The target is the ethyl tert-butyl ether degradation protein EthD from Hypocreomycetidae.

Target sequence: MTTTVTVSYESGPKFDIDYYVTKHFAIVEEKWGPLGLLSWEVLQFDEGQQYQVQAILRWKSTEAFEAASANPVTQEVIADVANFTTAKPIFIKGKSAGASSAKL

Starting antibody Fv, numbered sequentially along each chain: VH: QVQLQQPGAELVKPGASVKLSCKASGYDFEFGFMHWVKQRPGRGLEWIGRIIEAFVVVKYNEKFKSKATLTVDKPSSTAYMQLSSLTSEDSAVYYCARGSLENLSAIQYWGQGTTVTVSS VL: QAVVTQESALTTSPGETVTLTCRSSTGAVTDGNDVNWVQEKPDHLFTGLIGGTSNRFPGVPARFSGSLIGNKAALTITGAQTEDEAIYFCALQYSNRAVFGGGTKLTVL

Predicted complex (target, then binder):
Amino acid sequence: MTTTVTVSYESGPKFDIDYYVTKHFAIVEEKWGPLGLLSWEVLQFDEGQQYQVQAILRWKSTEAFEAASANPVTQEVIADVANFTTAKPIFIKGKSAGASSAKL
Amino acid sequence: QVQLQQPGAELVKPGASVKLSCKASGYDFEFGFMHWVKQRPGRGLEWIGRIIEAFVVVKYNEKFKSKATLTVDKPSSTAYMQLSSLTSEDSAVYYCARGSLENLSAIQYWGQGTTVTVSS
Amino acid sequence: QAVVTQESALTTSPGETVTLTCRSSTGAVTDGNDVNWVQEKPDHLFTGLIGGTSNRFPGVPARFSGSLIGNKAALTITGAQTEDEAIYFCALQYSNRAVFGGGTKLTVL
Repeated sequence: MTTTVTVSYESGPKFDIDYYVTKHFAIVEEKWGPLGLLSWEVLQFDEGQQYQVQAILRWKSTEAFEAASANPVTQEVIADVANFTTAKPIFIKGKSAGASSAKL
Repeated sequence: QVQLQQPGAELVKPGASVKLSCKASGYDFEFGFMHWVKQRPGRGLEWIGRIIEAFVVVKYNEKFKSKATLTVDKPSSTAYMQLSSLTSEDSAVYYCARGSLENLSAIQYWGQGTTVTVSS
Repeated sequence: QAVVTQESALTTSPGETVTLTCRSSTGAVTDGNDVNWVQEKPDHLFTGLIGGTSNRFPGVPARFSGSLIGNKAALTITGAQTEDEAIYFCALQYSNRAVFGGGTKLTVL
């Protein structure tokens, strides 16, 4: 069963979105792809919101994500945060509870 | 400078529970593993478990799975360990210890320890 | 259930080189065991020395080194000092669970 992990950043701090989407996610793909990361999407929210950026990470399982979080390569992913923001990433795990298979 | 603050002592009755705190400060934060360690007088160290605070991912020593529960309060940068169904075997000094961004799983920085005394 | 074994006590003199060892009941110690060395001084003062088997933490004196020797982990103190008198614990990781050794009391006379 797949699991989704969201990574949210509060508004306020500077956030280098171009670095995040290109360079940071190249590192994420290299380090976490082999450990079970299936896909990612980055949302950049409108001004005035509590959060400015969110990544949506789809993992092949909760167990894969938990193992990846404890893997030493994760140090490289986390250390790279300082290169695009001083905001702290907030991780929230979840499972799909429903989705549309057709256009509404 | 990383600092881990623990209360010095807890006096508790058999059968009760106690919740021990470990407040982290001084930086590079919540991504390191927070380990919990038991030391009884004249004995070595027993690893109880660890929590990866940022992800809320816990691993326990099997011996302690029914005894200890590790949690975190991210806003206060405080880790907790609850010990349940206390007996005299639980009288010990309990430490929190953690790594850093350079080595997340390291057992590098230590709190002063909380002395738990279970009185019959 | 893994058991980690250390010498119970060792005695050395200032300026001497001493090696403390850490053995696993499950087989040879490898880099996958991510060995940590921790020093305990009086009044329960614990300080990490080495993580990742050989990586000395910032501020730890260069005389401390970690390695694998034969099938064991080793902490070597090159040129021991009187302030190195302490109890030294190793911790080995097994699938992200840690097991401490019994500790070695080092006396420096």

Every structure and binding effect described here comes from computation rather than experiment.

## Variant 1

The mutations VH Phe31→Tyr, Leu104→Tyr and Ser105→Ala give a far poorer predicted binder than the starting design. In that design, VH Phe31 lies against target Ile78, Pro89 and Phe91, while VH Leu104 touches target Gln75 and hydrogen-bonds to it through its own backbone. VH Ser105 has no lasting contact. The variant cannot be placed reliably on the target, so its contacts cannot identify the cause. The starting design remains the current lead.

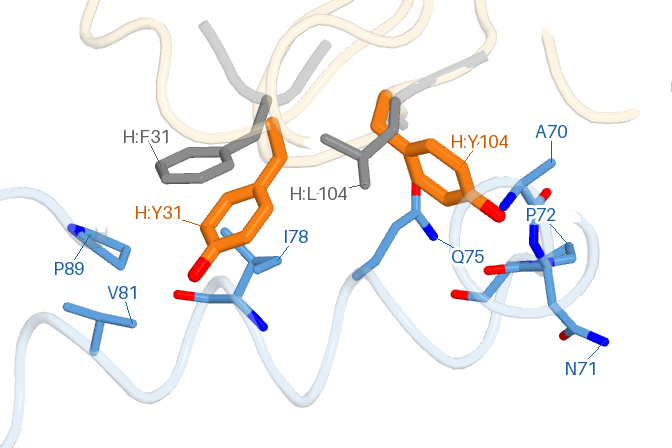
VH Phe31→Tyr and Leu104→Tyr are overlaid on the earlier pose near target Gln75, Ile78 and Pro89, with old side chains gray, new ones orange and target residues blue. These views use one predicted model apiece and draw its polar contacts as dashes; the description keeps to bonds found in a majority of the models.

## Variant 2

Combining VH Glu30→Asp and Phe31→Tyr with VL Asn96→Asp produces a better predicted binder. VH Tyr31 keeps the aromatic ring and its nonpolar contacts with target Ile78, Pro89 and Phe91. VH residue 30 loses a marginal contact with target Lys88, as does VL residue 96 with target Ala70. These changes do not explain the gain, but all three mutations pass into the current lead.

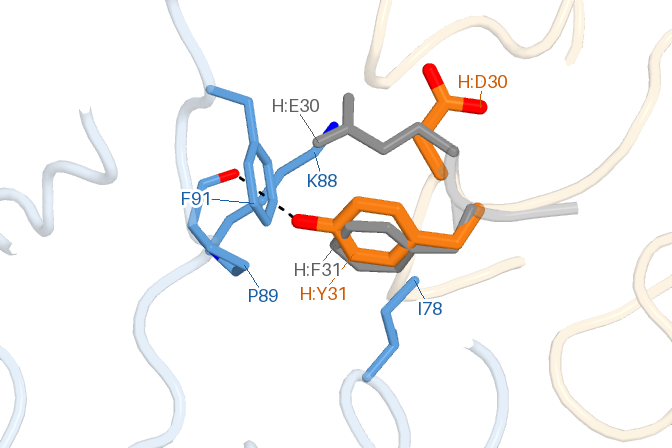
VH Phe31→Tyr and Glu30→Asp are shown with target Ile78, Lys88, Pro89 and Phe91.

## Variant 3

With VH Phe29→Leu, VH Leu101→Gln and the reversion VL Asp96→Asn, the Fv is a poorer predicted binder than the current lead. VH Leu101 rests on target Ile78 and Ala79, whereas glutamine only grazes target Gln75. VH residue 29 loses its light contact with target Val81, and VL residue 96 stays clear of the target. A new salt bridge between VH Asp28 and target Lys88 is apparently insufficient compensation.

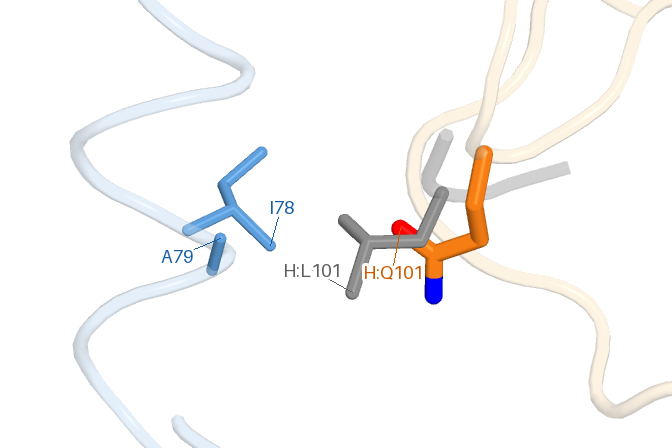
VH Leu101→Gln is shown beside target Ile78 and Ala79.

## Variant 4

VH Val57→Ile and Asn103→Asp make a much poorer predicted binder. In the current lead, VH Val57 in CDR-H2 sits against target Glu66, and VH Asn103 in CDR-H3 brushes target Gln75. The variant has no dependable pose. Either the extra carbon or the new negative charge could be responsible.

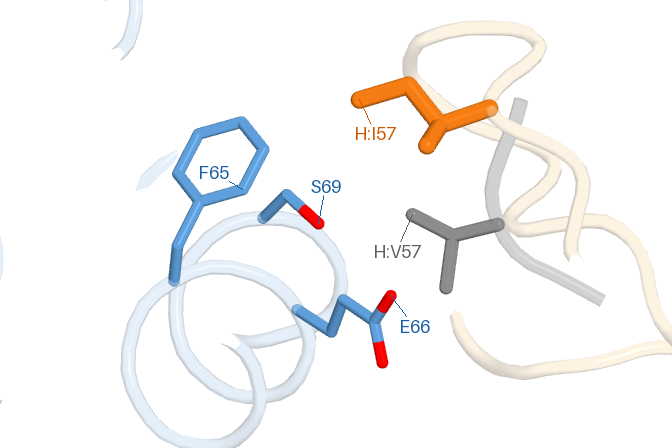
VH Val57→Ile is shown with target Phe65, Glu66 and Ser69.

## Variant 5

VH Phe55→Tyr, Val57→Phe and Leu104→Ile together yield a far poorer predicted binder. VH Phe55 ordinarily nestles among target Phe65, Ser69, Thr74, Ile78 and Phe91, a largely nonpolar pocket where an added hydroxyl may lack room or a partner. The other mutations add bulk beside target Glu66 and alter branching beside target Gln75. No credible pose emerges to separate these effects.

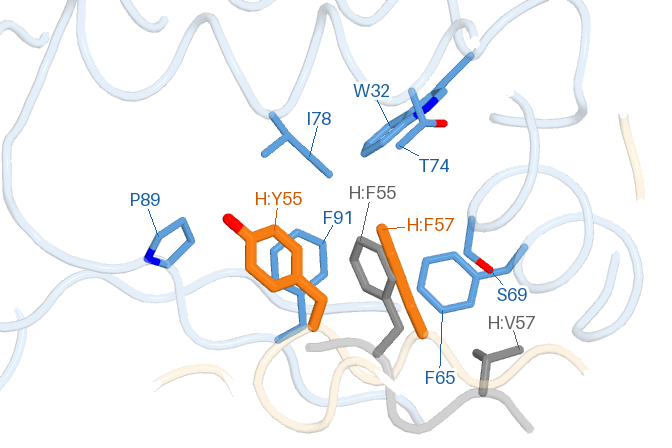
VH Phe55→Tyr and Val57→Phe appear with target Trp32, Phe65, Ser69, Thr74, Ile78 and Phe91.

## Variant 6

Pairing VH Phe55→Arg with Leu104→Phe also gives a much poorer predicted binder. Arginine brings a charge to the ring's former site between target Phe65 and Phe91, where shedding water would probably be costly. The binding geometry becomes uncertain, leaving the effect of the larger side chain near target Gln75 unresolved.

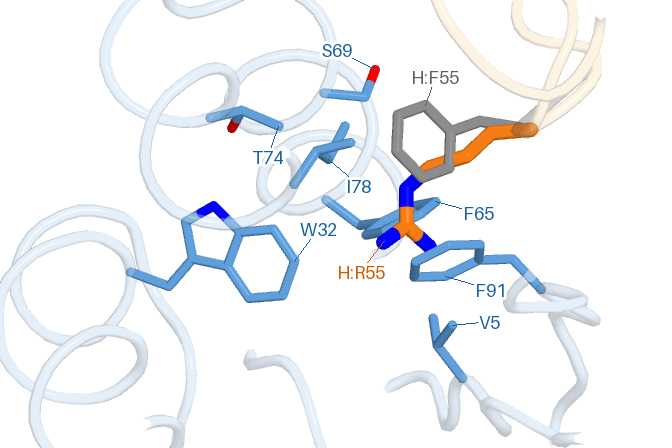
VH Phe55→Arg is overlaid on the earlier pose among target Trp32, Phe65, Ile78 and Phe91.

## Variant 7

The variant carrying VH Tyr31→Phe, Glu102→Asp and Leu104→Gly is a far poorer predicted binder. VH Asp102 sits more firmly against target Gln75 than glutamate does, but VH Gly104, lacking a side chain, gives up leucine's contact there. VH Phe31 retains only target Ile78. Since the same phenylalanine also reaches target Pro89 and Phe91 in the starting design, the missing hydroxyl alone is an unlikely explanation.

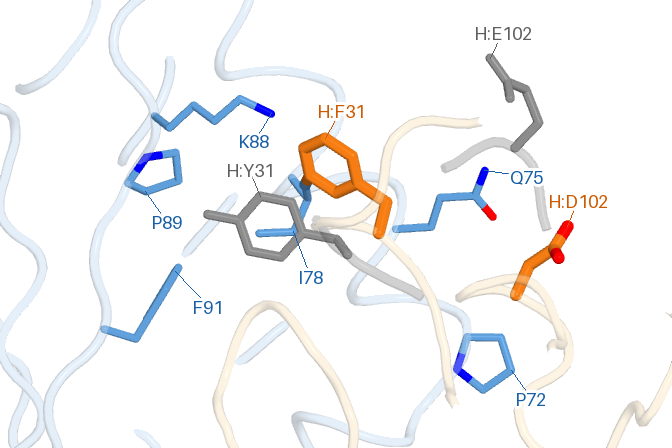
VH Tyr31→Phe and Glu102→Asp are shown with target Gln75, Ile78, Pro89 and Phe91.

## Variant 8

A much poorer predicted binder results from VH Phe29→Leu, Phe55→Tyr and Val57→His. The mutations shrink the side chain near target Val81, add a hydroxyl at the nonpolar pocket and put a polar ring beside target Glu66. No trustworthy pose is found, as in variant 5, which shares VH Tyr55.

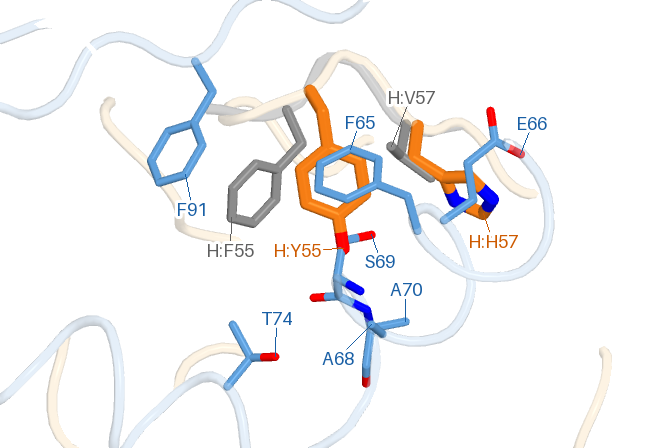
VH Phe55→Tyr and Val57→His are overlaid on the earlier pose near target Phe65, Glu66, Ser69 and Phe91.

## Variant 9

Introducing VH Phe55→Lys, Leu101→Phe and Glu102→Thr leaves the Fv a far poorer predicted binder. Flexible, charged lysine seems ill suited to replace a flat ring in the pocket. The CDR-H3 mutations also enlarge the side chain facing target Ile78 and Ala79 and remove a charge near target Gln75. With the pose undetermined, their contributions are unknown.

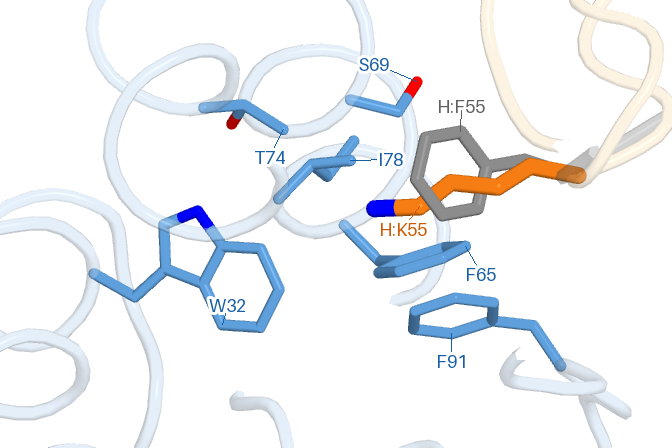
VH Phe55→Lys is overlaid on the earlier pose with target Phe65, Thr74, Ile78 and Phe91.

## Variant 10

VH Phe29→Trp with Tyr31→Ala is a much poorer predicted binder, and has no reliable pose. Alanine is probably too short to cover target Ile78, Pro89 and Phe91 as VH Tyr31 does. Tryptophan may also crowd CDR-H1 near target Val81.

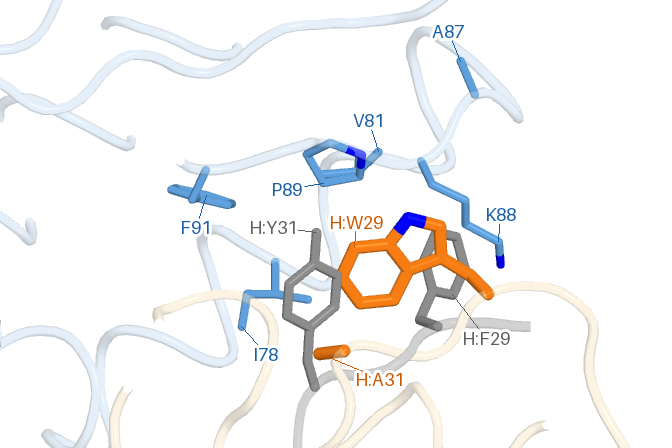
VH Phe29→Trp and Tyr31→Ala are shown with target Ile78, Val81, Pro89 and Phe91.

## Variant 11

The mutations VH Phe33→Trp, Leu101→Ile and Asn103→Asp produce a far poorer predicted binder. VH Trp33 still meets target Ala70, and VH Asp103 still grazes target Gln75. VH Ile101 exchanges leucine's contacts with target Ile78 and Ala79 for a hydrogen bond from its backbone to target Gln75. These modest shifts do not account for so large a decline, although VH Asp103 is shared with variant 4.

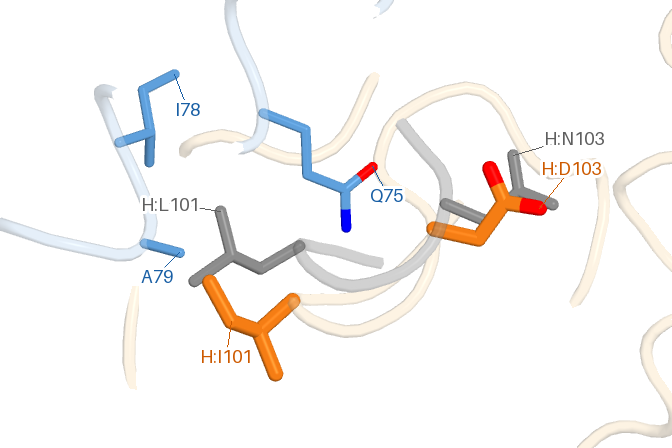
VH Leu101→Ile and Asn103→Asp are shown with target Gln75, Ile78 and Ala79.

## Variant 12

With VH Asp30→Thr and Phe55→Tyr, the design is a much poorer predicted binder and cannot be positioned with confidence. VH Asp30 has no persistent target contact, so suspicion falls mainly on tyrosine. Together with variants 5 and 8, this suggests that the pocket does not tolerate even one added hydroxyl.

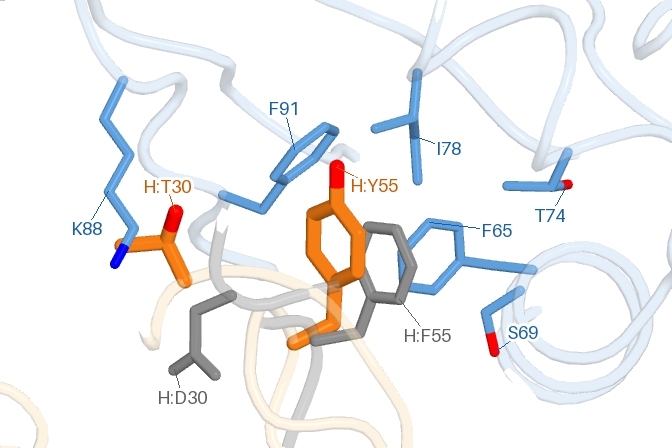
VH Phe55→Tyr and Asp30→Thr are overlaid on the earlier pose with target Phe65, Ile78, Lys88 and Phe91.

## Variant 13

VH Phe55→Asp and Leu104→Phe give a far poorer predicted binder, with no well-defined pose. A short carboxylate would leave much of the pocket empty and be hard to bury against target Phe65 and Phe91. As in variant 6, this probably masks any effect of VH Phe104 near target Gln75.

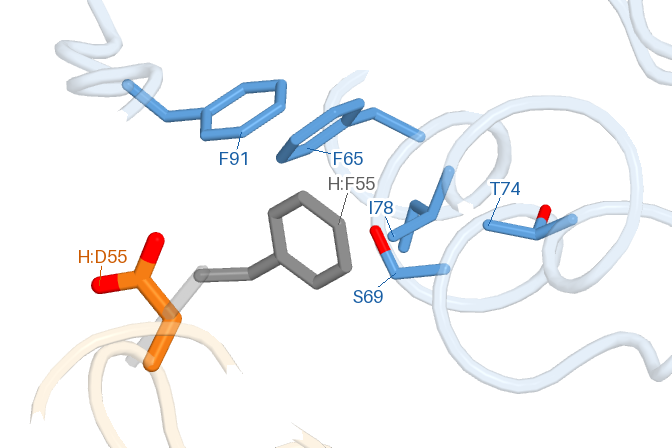
VH Phe55→Asp is shown among target Phe65, Ser69, Thr74, Ile78 and Phe91.

## Variant 14

Combining VH Phe29→Asn, Phe33→Trp and Phe55→Glu makes a much poorer predicted binder. The mutations alter the rings facing target Val81, target Ala70 and the pocket, respectively, and the pose becomes unreliable. Glutamate reaches farther than aspartate but presumably pays a similar price for burying its charge.

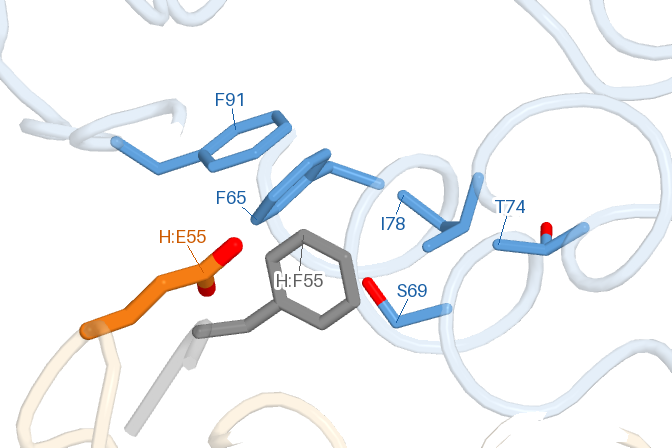
VH Phe55→Glu is shown among target Phe65, Ser69, Thr74, Ile78 and Phe91.

## Variant 15

The Fv with VH Asp30→Asn, Tyr31→Asn and Asn103→Asp is a far poorer predicted binder, again without a convincing pose. Small, polar asparagine is unlikely to replace tyrosine's ring against target Ile78, Pro89 and Phe91. VH residue 30 has no stable contact to lose, but VH Asp103, near target Gln75, may add to the decline.

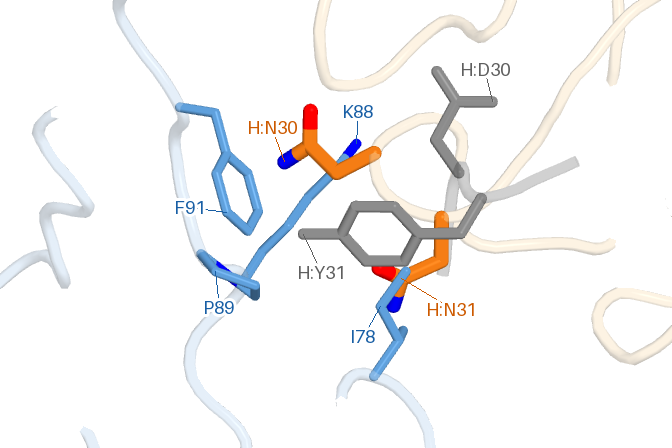
VH Tyr31→Asn and Asp30→Asn are overlaid on the earlier pose with target Ile78, Lys88, Pro89 and Phe91.

## Variant 16

VH Leu104→Tyr and Ile107→Met yield a better predicted binder. VH Tyr104 preserves leucine's contact with target Gln75, extends to target Ala70 and hydrogen-bonds to the backbone of target Ser69. Neither side chain at VH position 107 engages the target, so tyrosine is the likelier contributor. Both mutations join the current lead.

The lead now contains both tyrosines of variant 1. That earlier decline may therefore reflect VH Ser105→Ala, though the sequences also differ elsewhere.

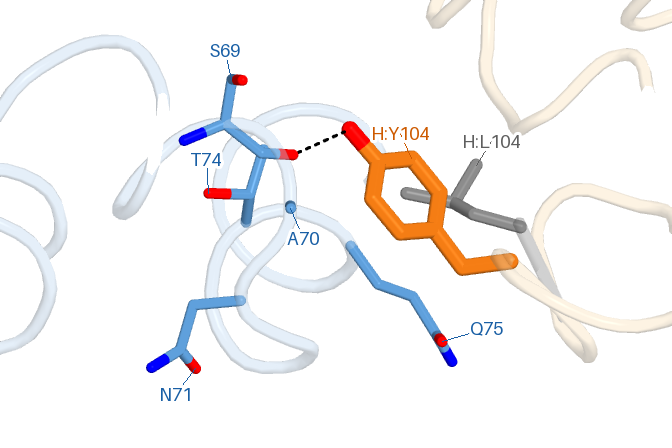
VH Leu104→Tyr is shown with target Ser69, Ala70 and Gln75.

## Variant 17

Adding VH Ala54→Ile, VH Leu101→Asn and VL Asp34→Gly gives a better predicted binder. Where VH Ala54 only brushes target Phe91, the larger isoleucine settles against both Phe91 and Ile78, plausibly extending the nonpolar surface beside VH Phe55. VH Asn101 trades leucine's packing against target Gln75, Ile78 and Ala79 for a hydrogen bond from its backbone to Gln75. Variant 11 has such a bond too, so it is unlikely to explain the gain alone. VL residue 34 remains out of contact, and VH Tyr31 leaves target Pro89. All three mutations are retained.

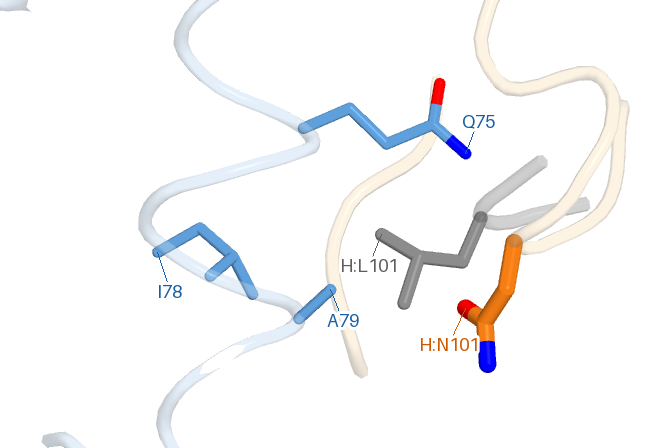
VH Leu101→Asn is shown with target Gln75, Ile78 and Ala79.

## The final design

Variant 17 is the best design overall and a far better predicted binder than the start, with a confidently modelled interface. It carries VH Asp30, Tyr31, Ile54, Asn101, Tyr104 and Met107, together with VL Gly34 and Asp96.

Final sequence: VH: QVQLQQPGAELVKPGASVKLSCKASGYDFDYGFMHWVKQRPGRGLEWIGRIIEIFVVVKYNEKFKSKATLTVDKPSSTAYMQLSSLTSEDSAVYYCARGSNENYSAMQYWGQGTTVTVSS VL: QAVVTQESALTTSPGETVTLTCRSSTGAVTDGNGVNWVQEKPDHLFTGLIGGTSNRFPGVPARFSGSLIGNKAALTITGAQTEDEAIYFCALQYSDRAVFGGGTKLTVL

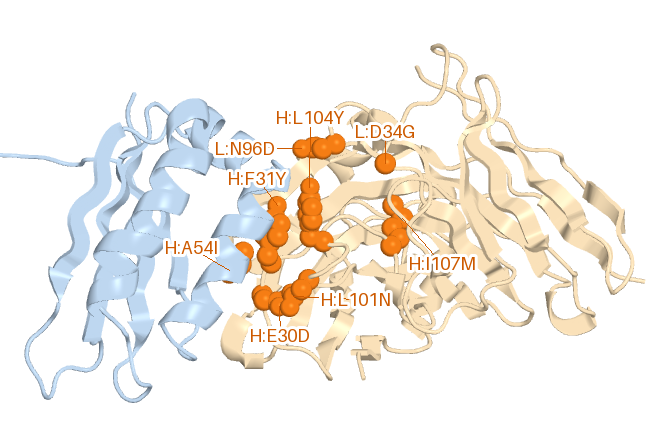
The final complex shows the target in pale blue, the binder in pale orange and side chains that differ from the start as orange spheres.

## What the target favors

The predictions favor a VH-dominated interface centered on Phe55, whose ring finally contacts target Trp32, Phe65, Ser69, Thr74, Ile78 and Phe91. Nonpolar side chains surround it: VH Ile54 on target Ile78 and Phe91, VH Ile52 on target Ser69 and Ala70, VH Phe33 on target Ala70, and VH Val57 on target Glu66.

Tyrosine is favored at VH positions 31 and 104, although their partners shift. In the final model it is Tyr31 that hydrogen-bonds to the backbone of target Ser69, while lying against target Thr74, Gln75 and Ile78. Tyr104 rests on target Pro72 and Gln75. The backbone bond from VH Asn101 to target Gln75 and a salt bridge from VH Asp28 to target Lys88 complete the interface.

The predictions most consistently disfavor tyrosine or a charged residue at VH position 55. They also argue against small side chains at VH 31, larger ones at VH 57, aspartate at VH 103 and replacement of VH Phe29 or Phe33. Because every variant combines mutations, each of these preferences is an inference.